# Designing a minibinder against a GYD family protein

An exposed helix that mixes hydrophobic and polar side chains poses a double problem: a binder has to cover the nonpolar surface without leaving nearby polar groups stripped of both water and hydrogen-bond partners. The target here, a GYD family protein from Chloroflexota, presented such a helix to a 63-residue minibinder.

Target sequence: MPIYVTLYRFTDQGRKKVKDTVKRAEEVRKQNEARGFKVLGHYWTQGRYDLVAVVDAPSDEAMVAGLFNIAQAGNVSSETLRAYTSEEMQKLLAQA

Starting binder sequence: SEAERLLRRHGLDPDEAARDLAAILRVTGLEEPTPEQLRRDVEHWVSLSPRQRRAVVRWARAQ

The two are predicted to dock like this:
């Protein structure tokens, strides 16, 4: 299952309702786990981004599709990184 | 529309994108978006690479 790191920034809507952010993140986590995602980490951050999540996705396609849920809600914008474990990275390097 | 203009700016056919998005939104339970939700859907769609768009459409139609 592919691992993704997603970097979020609040939209204007998300900032206006920021008091709901913890509750909303828990609802999203439950929905994602019902779809076969495993949330490996979720953090609110200070700096360029407002939230960071690390997830283990059922597939690359499911991850891309699942981001539509986040987009339609309109509380955050996202940037998504495909991440590799040390083991995965060693396998990729062996192919070089 | 603004959505159509954004799609054309990224080299995408609005009619084809509408069909592809409809397939994805159906599978994910996000059908009948409001105009604002559709704008967000299109913004996300254009942020994907061509390879990602083709892959997710293929996946959605196989569900």

All structures were modelled, so every effect on binding below is a prediction and not a measurement.

In the starting model, target F68 was surrounded by binder L21, I24, L30, D41, H44 and W45. One helical turn along, target Q72 met binder L30, Q37, R40 and D41. In the other direction, the binder's fourth helix covered target E61, A62, V64 and A65. Each candidate made one substitution in the parent sequence, meaning the best design so far, and replaced it only if predicted to be better.

## Candidate 1: I24V

With I24V, predicted binding improved over the parent sequence. Isoleucine at this position in the binder's second helix had touched target F68. Valine kept that contact and added target A65. The side chain remained branched and hydrophobic while losing one carbon, which may have let it settle more closely against the target helix. I24V was carried forward.

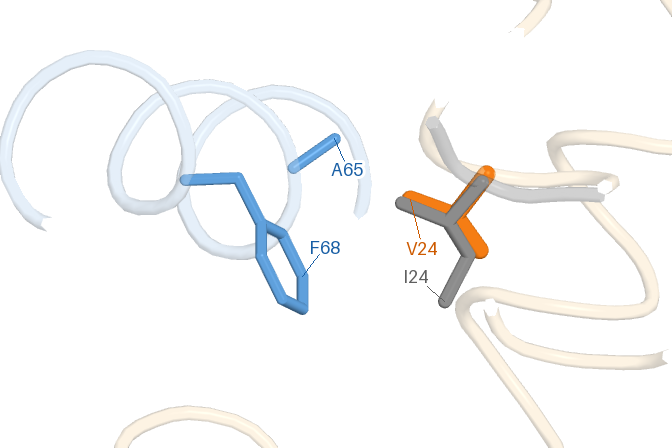
I24V beside target A65 and F68, with the old side chain in gray, the new one in orange and target residues in blue. Each close-up shows one of several predicted models, with close polar atoms joined by dashes; the text counts only contacts that most of the models share.

## Candidate 2: D41V

The D41V binder was predicted to underperform the parent sequence by a wide margin. D41, in the binder's third helix, had rested against target F68 and Q72 and hydrogen-bonded to Q72. With valine, the binder adopted a different pose, placing this position against target E61 and V64. A valine side chain cannot accept a hydrogen bond, so the shift suggested that aspartate helped align the two proteins.

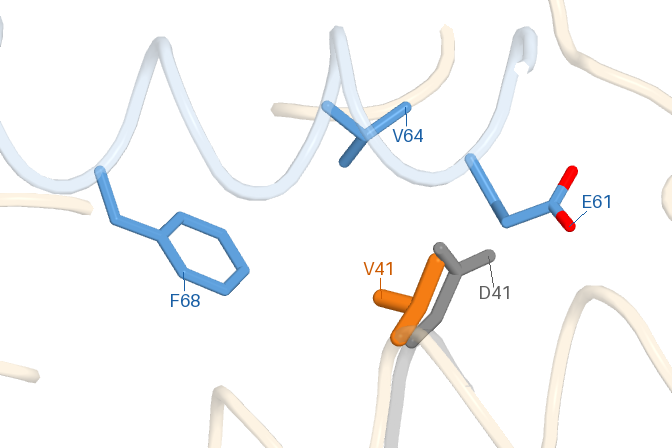
D41V with target E61, V64 and F68, the old binder superimposed on the new pose.

## Candidate 3: T28Y

T28Y greatly strengthened predicted binding to the target. Threonine, in the binder's second helix, had contacted only target A65. Tyrosine lay against target R35, A65 and G66, and its backbone hydrogen-bonded to R35. Elsewhere, binder V56 traded target A65 for E61.

Alanine and glycine leave room on a helix surface, so the ring plausibly filled a shallow space while extending the interface to R35. The parent sequence now carried I24V and T28Y.

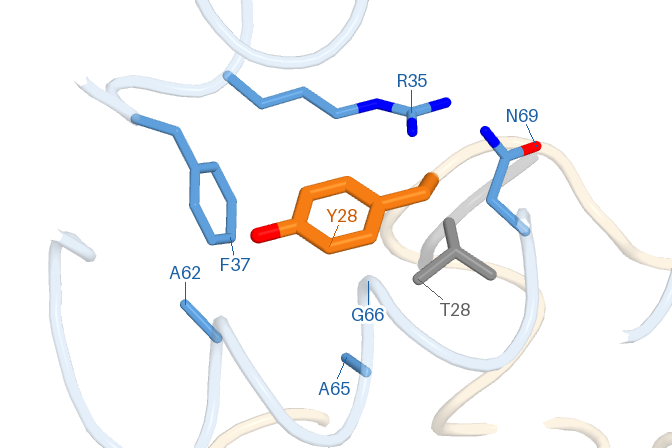
T28Y among target R35, F37, A62, A65, G66 and N69.

## Candidate 4: L48V

In the modelled complex, L48V was roughly neutral for affinity. Leucine in this binder loop had touched target V64, and valine did the same. A smaller aliphatic group apparently sufficed for this hydrophobic contact. With no clear gain, the parent sequence kept L48.

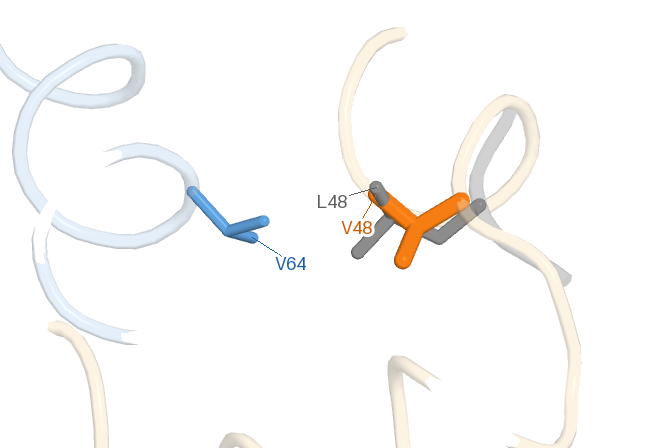
L48V next to target V64.

## Candidate 5: L48F

Once L48F was introduced, the predicted interaction weakened sharply. Phenylalanine preserved the contact with target V64 and also reached F68. However, binder H44 lost its hydrogen bond to the backbone of target V64 and picked up a contact with A71. The ring may have crowded the histidine, gaining hydrophobic contact at the expense of a directional polar one.

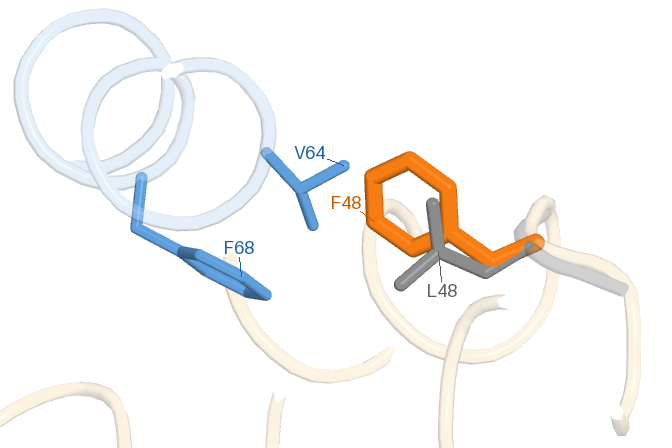
L48F with target V64 and F68.

## Candidate 6: Y28L

With Y28L, computed binding deteriorated greatly relative to the parent sequence. Leucine touched target A65 and F68, giving up tyrosine's contacts with R35 and G66 and the hydrogen bond to R35. Binder V24 also lost target A65, W59 lost A62, and V56 moved back from E61 to A65. Hydrophobicity alone seemed insufficient at position 28.

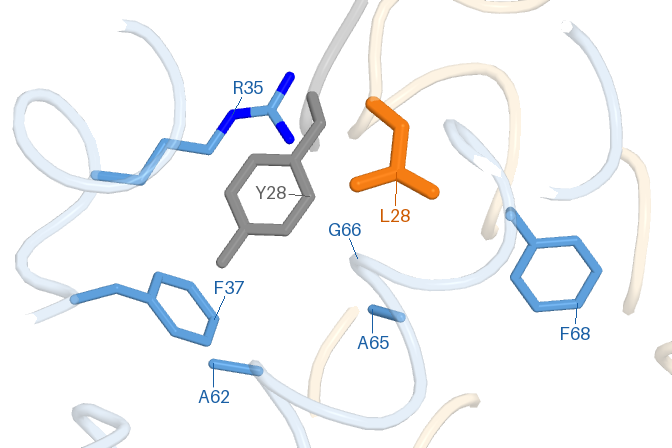
Y28L among target R35, F37, A62, A65, G66 and F68.

## Candidate 7: R40Y

The R40Y binder was predicted to underperform the parent sequence. Arginine, in the binder's third helix, had hydrogen-bonded to target Q13 and the backbone of Q72 while lying against A71 and G74. Tyrosine retained only the contacts with A71 and G74. This candidate alone could not separate the effect of losing those bonds from that of fitting a rigid ring at the end of the target helix.

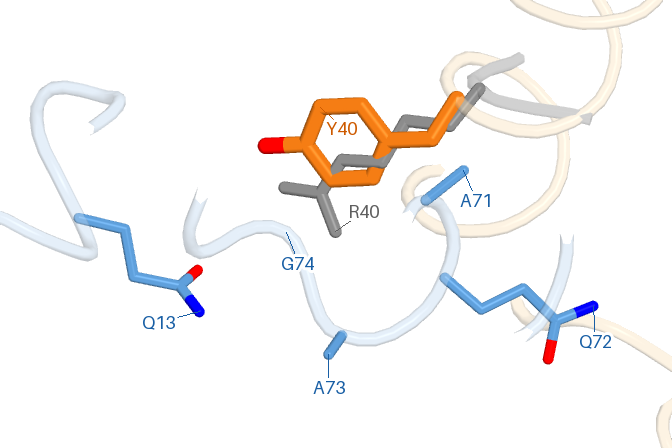
R40Y near target Q13, A71, Q72, A73 and G74.

## Candidate 8: D41A

D41A severely weakened predicted binding to the target. Alanine lost aspartate's hold on target Q72 and only grazed F68. Binder V24 and L30 also came away from F68, and Y28 lost its hydrogen bond to target R35. New contacts, including a hydrogen bond from binder Q37 to target Q72, did not compensate. The aspartate appeared to support the fit well beyond its own position.

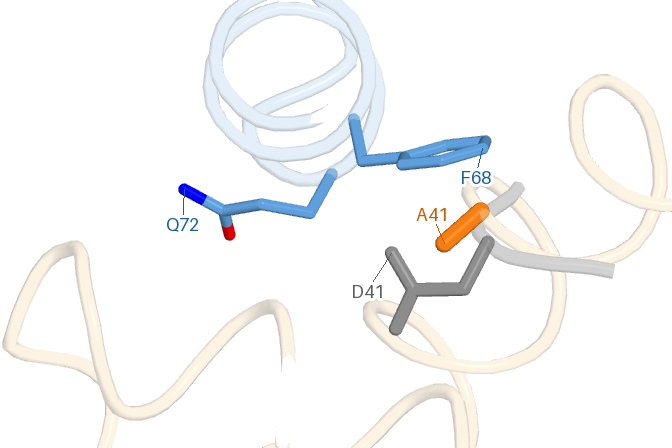
D41A with target F68 and Q72.

## Candidate 9: D41T

In the modelled complex, D41T was a strongly affinity-reducing change. Threonine still touched target F68 and hydrogen-bonded to Q72, but no longer nestled against that glutamine. Among other shifts, binder H44 lost its bond to the backbone of target V64. A hydrogen bond to Q72 was therefore not enough, and aspartate's shape or charge probably mattered too.

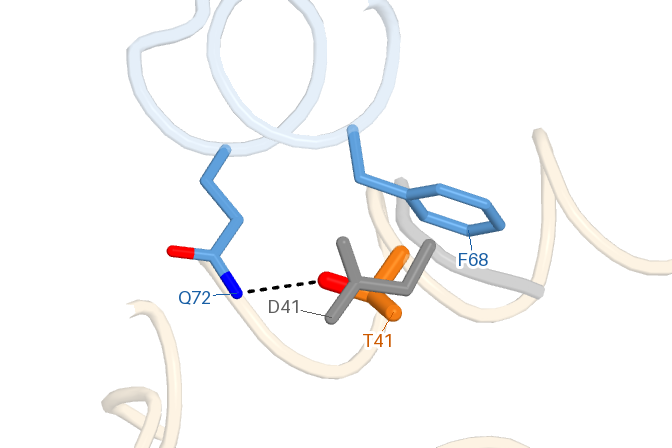
D41T beside target F68 and Q72.

## Candidate 10: Q37R

Once Q37R was introduced, the predicted interaction became far weaker. Glutamine, in the binder's third helix, had leaned against target Q72. The arginine variant could not be placed reliably on the target, so no new contacts could explain the result. A longer, charged side chain may have been hard to accommodate among the residues gathered around Q72.

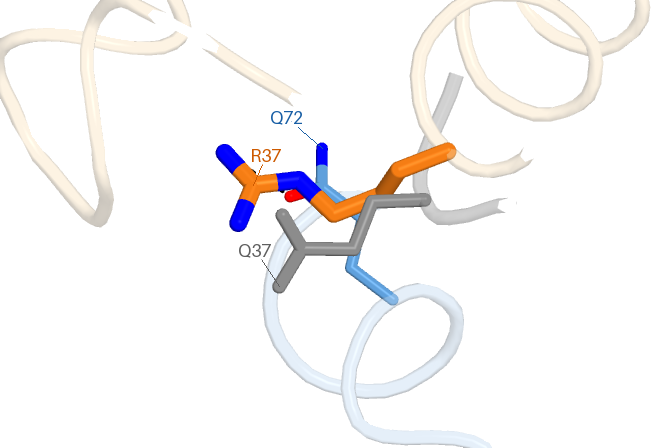
Q37R with target Q72.

## Candidate 11: R40A

With R40A, predicted binding held about steady against the parent sequence. Alanine touched only target A71, losing the contact with G74 and the hydrogen bonds to Q13 and Q72. Those bonds apparently contributed little overall, perhaps because ordering and desolvating a flexible arginine offsets their benefit. By inference, the earlier tyrosine had suffered from its own bulk or shape. The parent sequence kept R40.

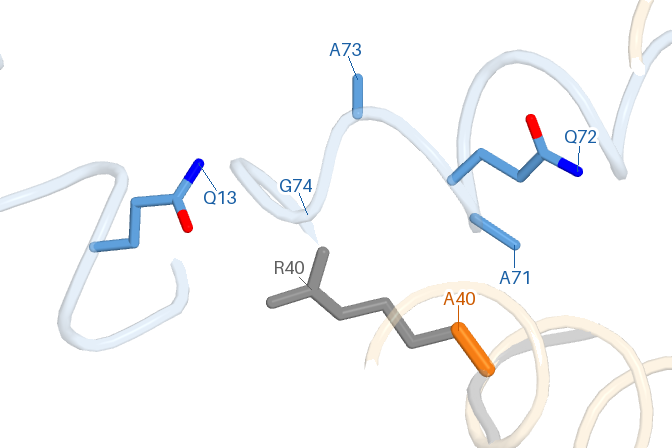
R40A near target Q13, A71, Q72, A73 and G74.

## Candidate 12: Y28N

The Y28N binder was predicted to perform much like the parent sequence. Asparagine gave up the ring's contacts with target A65 and G66, and instead touched and hydrogen-bonded to R35 and N69.

A small amide could thus stand in for a large aromatic group. Tyrosine and asparagine both engaged target R35, whereas threonine and leucine did not, suggesting that reaching this arginine mattered more than size. Y28 stayed in the parent sequence.

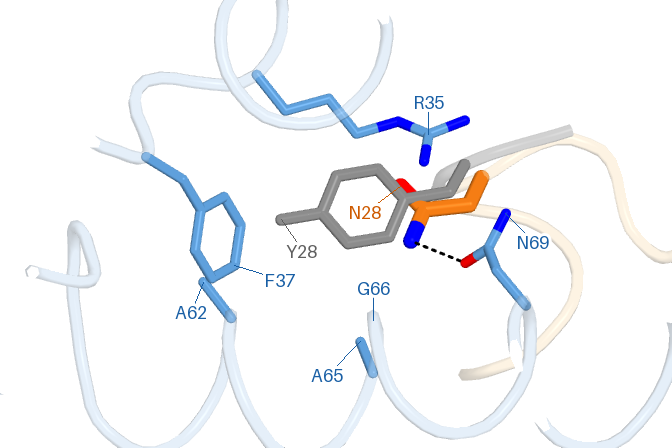
Y28N among target R35, F37, A62, A65, G66 and N69.

## Candidate 13: H44R

H44R greatly weakened computed binding to the target. Both side chains, extending from the binder's third helix, contacted target L67 and F68, but arginine hydrogen-bonded to S78 in place of the V64 backbone. Binder V24 lost target F68 while L48 gained it, and new hydrogen bonds joined binder V27 to target R35 and binder Y28 to target A62. The compact histidine ring probably provided a fit that these added bonds could not replace.

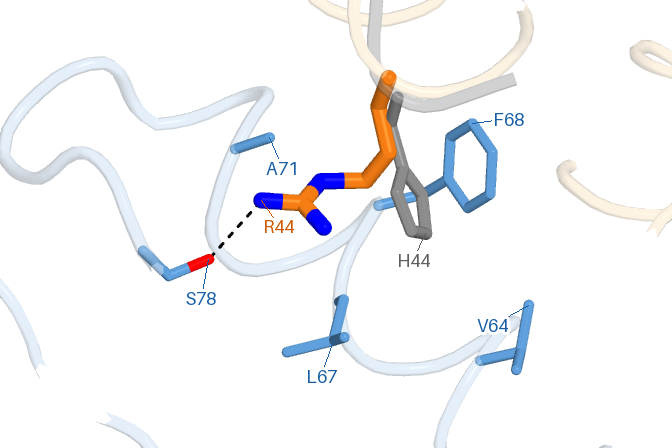
H44R with target V64, L67, F68, A71 and S78.

## Candidate 14: D41V

D41V, now in a parent sequence containing Y28, was predicted to be a strongly affinity-reducing change. Where aspartate had engaged target F68 and Q72, the valine variant yielded no trustworthy binding arrangement. The added reach to target R35 evidently did not make D41 dispensable.

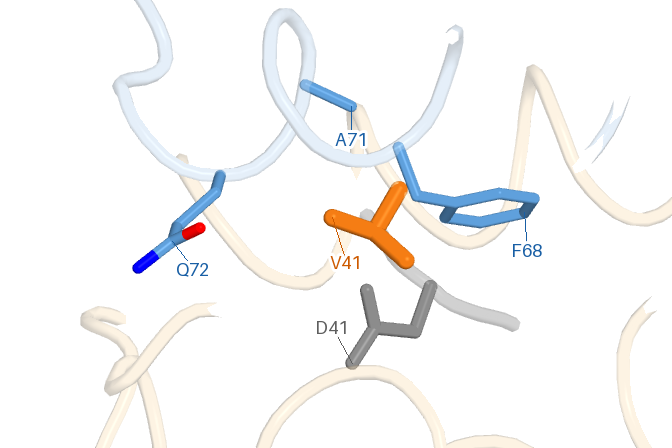
D41V with target F68, A71 and Q72.

## Candidate 15: R40E

Once R40E was introduced, the modelled interaction weakened. Of arginine's partners, glutamate retained only target A71. Alanine had done the same without penalty, so the contacts did not explain the difference. One possibility was that a negative charge sat poorly near the backbone carbonyls at the end of the target helix, or beside binder D41.

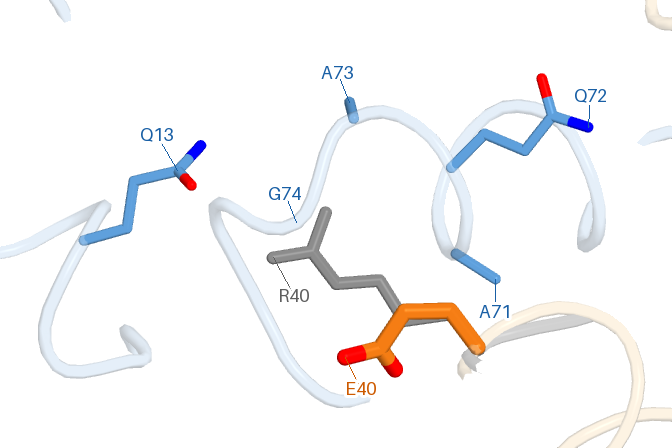
R40E near target Q13, A71, Q72, A73 and G74.

## Candidate 16: L30A

With L30A, predicted binding deteriorated sharply relative to the parent sequence. From the loop between the binder's second and third helices, leucine had covered target F68, N69 and Q72, with its backbone hydrogen-bonded to Q72. Alanine merely brushed N69 and Q72, and the bond disappeared. Binder H44 also lost its bond to target V64, although Q37 gained one to the Q72 backbone. Leucine's bulk likely both shielded F68 and positioned the loop.

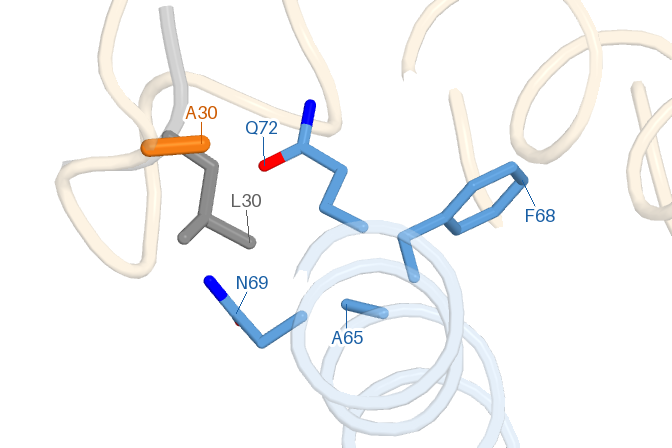
L30A beside target A65, F68, N69 and Q72.

## The resulting design: I24V and T28Y

The best design was candidate 3, which combined I24V and T28Y. It was predicted to bind far better than the starting binder, and its interface was modelled with confidence.

Final binder sequence: SEAERLLRRHGLDPDEAARDLAAVLRVYGLEEPTPEQLRRDVEHWVSLSPRQRRAVVRWARAQ

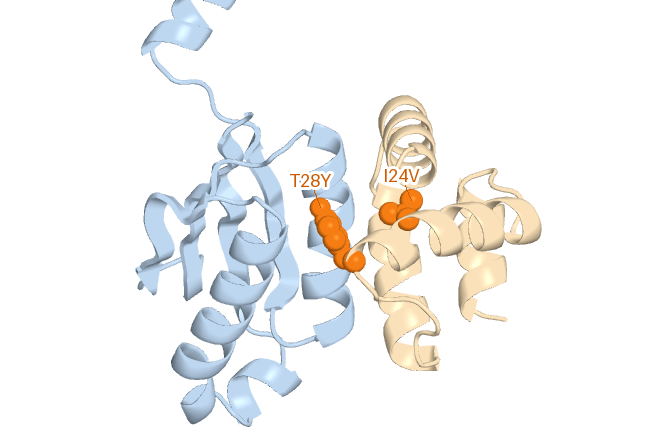
The whole final complex, with the target in pale blue, the binder in pale orange and the substituted side chains V24 and Y28 as orange spheres.

## What this target wants from a binder

The predictions favored a hydrophobic enclosure for target F68 next to well-placed polar partners for Q72. Binder L21, V24, L25, L30 and W45 lined that enclosure, while A55, V56 and W59 covered the start of the target helix. Of these, only positions 24 and 30 were varied: valine was preferred to isoleucine at 24, and leucine strongly preferred to alanine at 30.

Among the polar positions, the models favored aspartate at 41 against target F68 and Q72, histidine at 44 bonded to the V64 backbone, and glutamine at 37. Position 28 did best with a residue that engaged target R35, either tyrosine or asparagine. Position 40 accepted arginine or alanine, and position 48 accepted leucine or valine.

The predictions argued against valine, alanine or threonine at 41, arginine at 37 or 44, leucine or threonine at 28, phenylalanine at 48, and tyrosine or glutamate at 40. Overall, they favored extending the interface toward target R35 while preserving the fit around V64, F68 and Q72.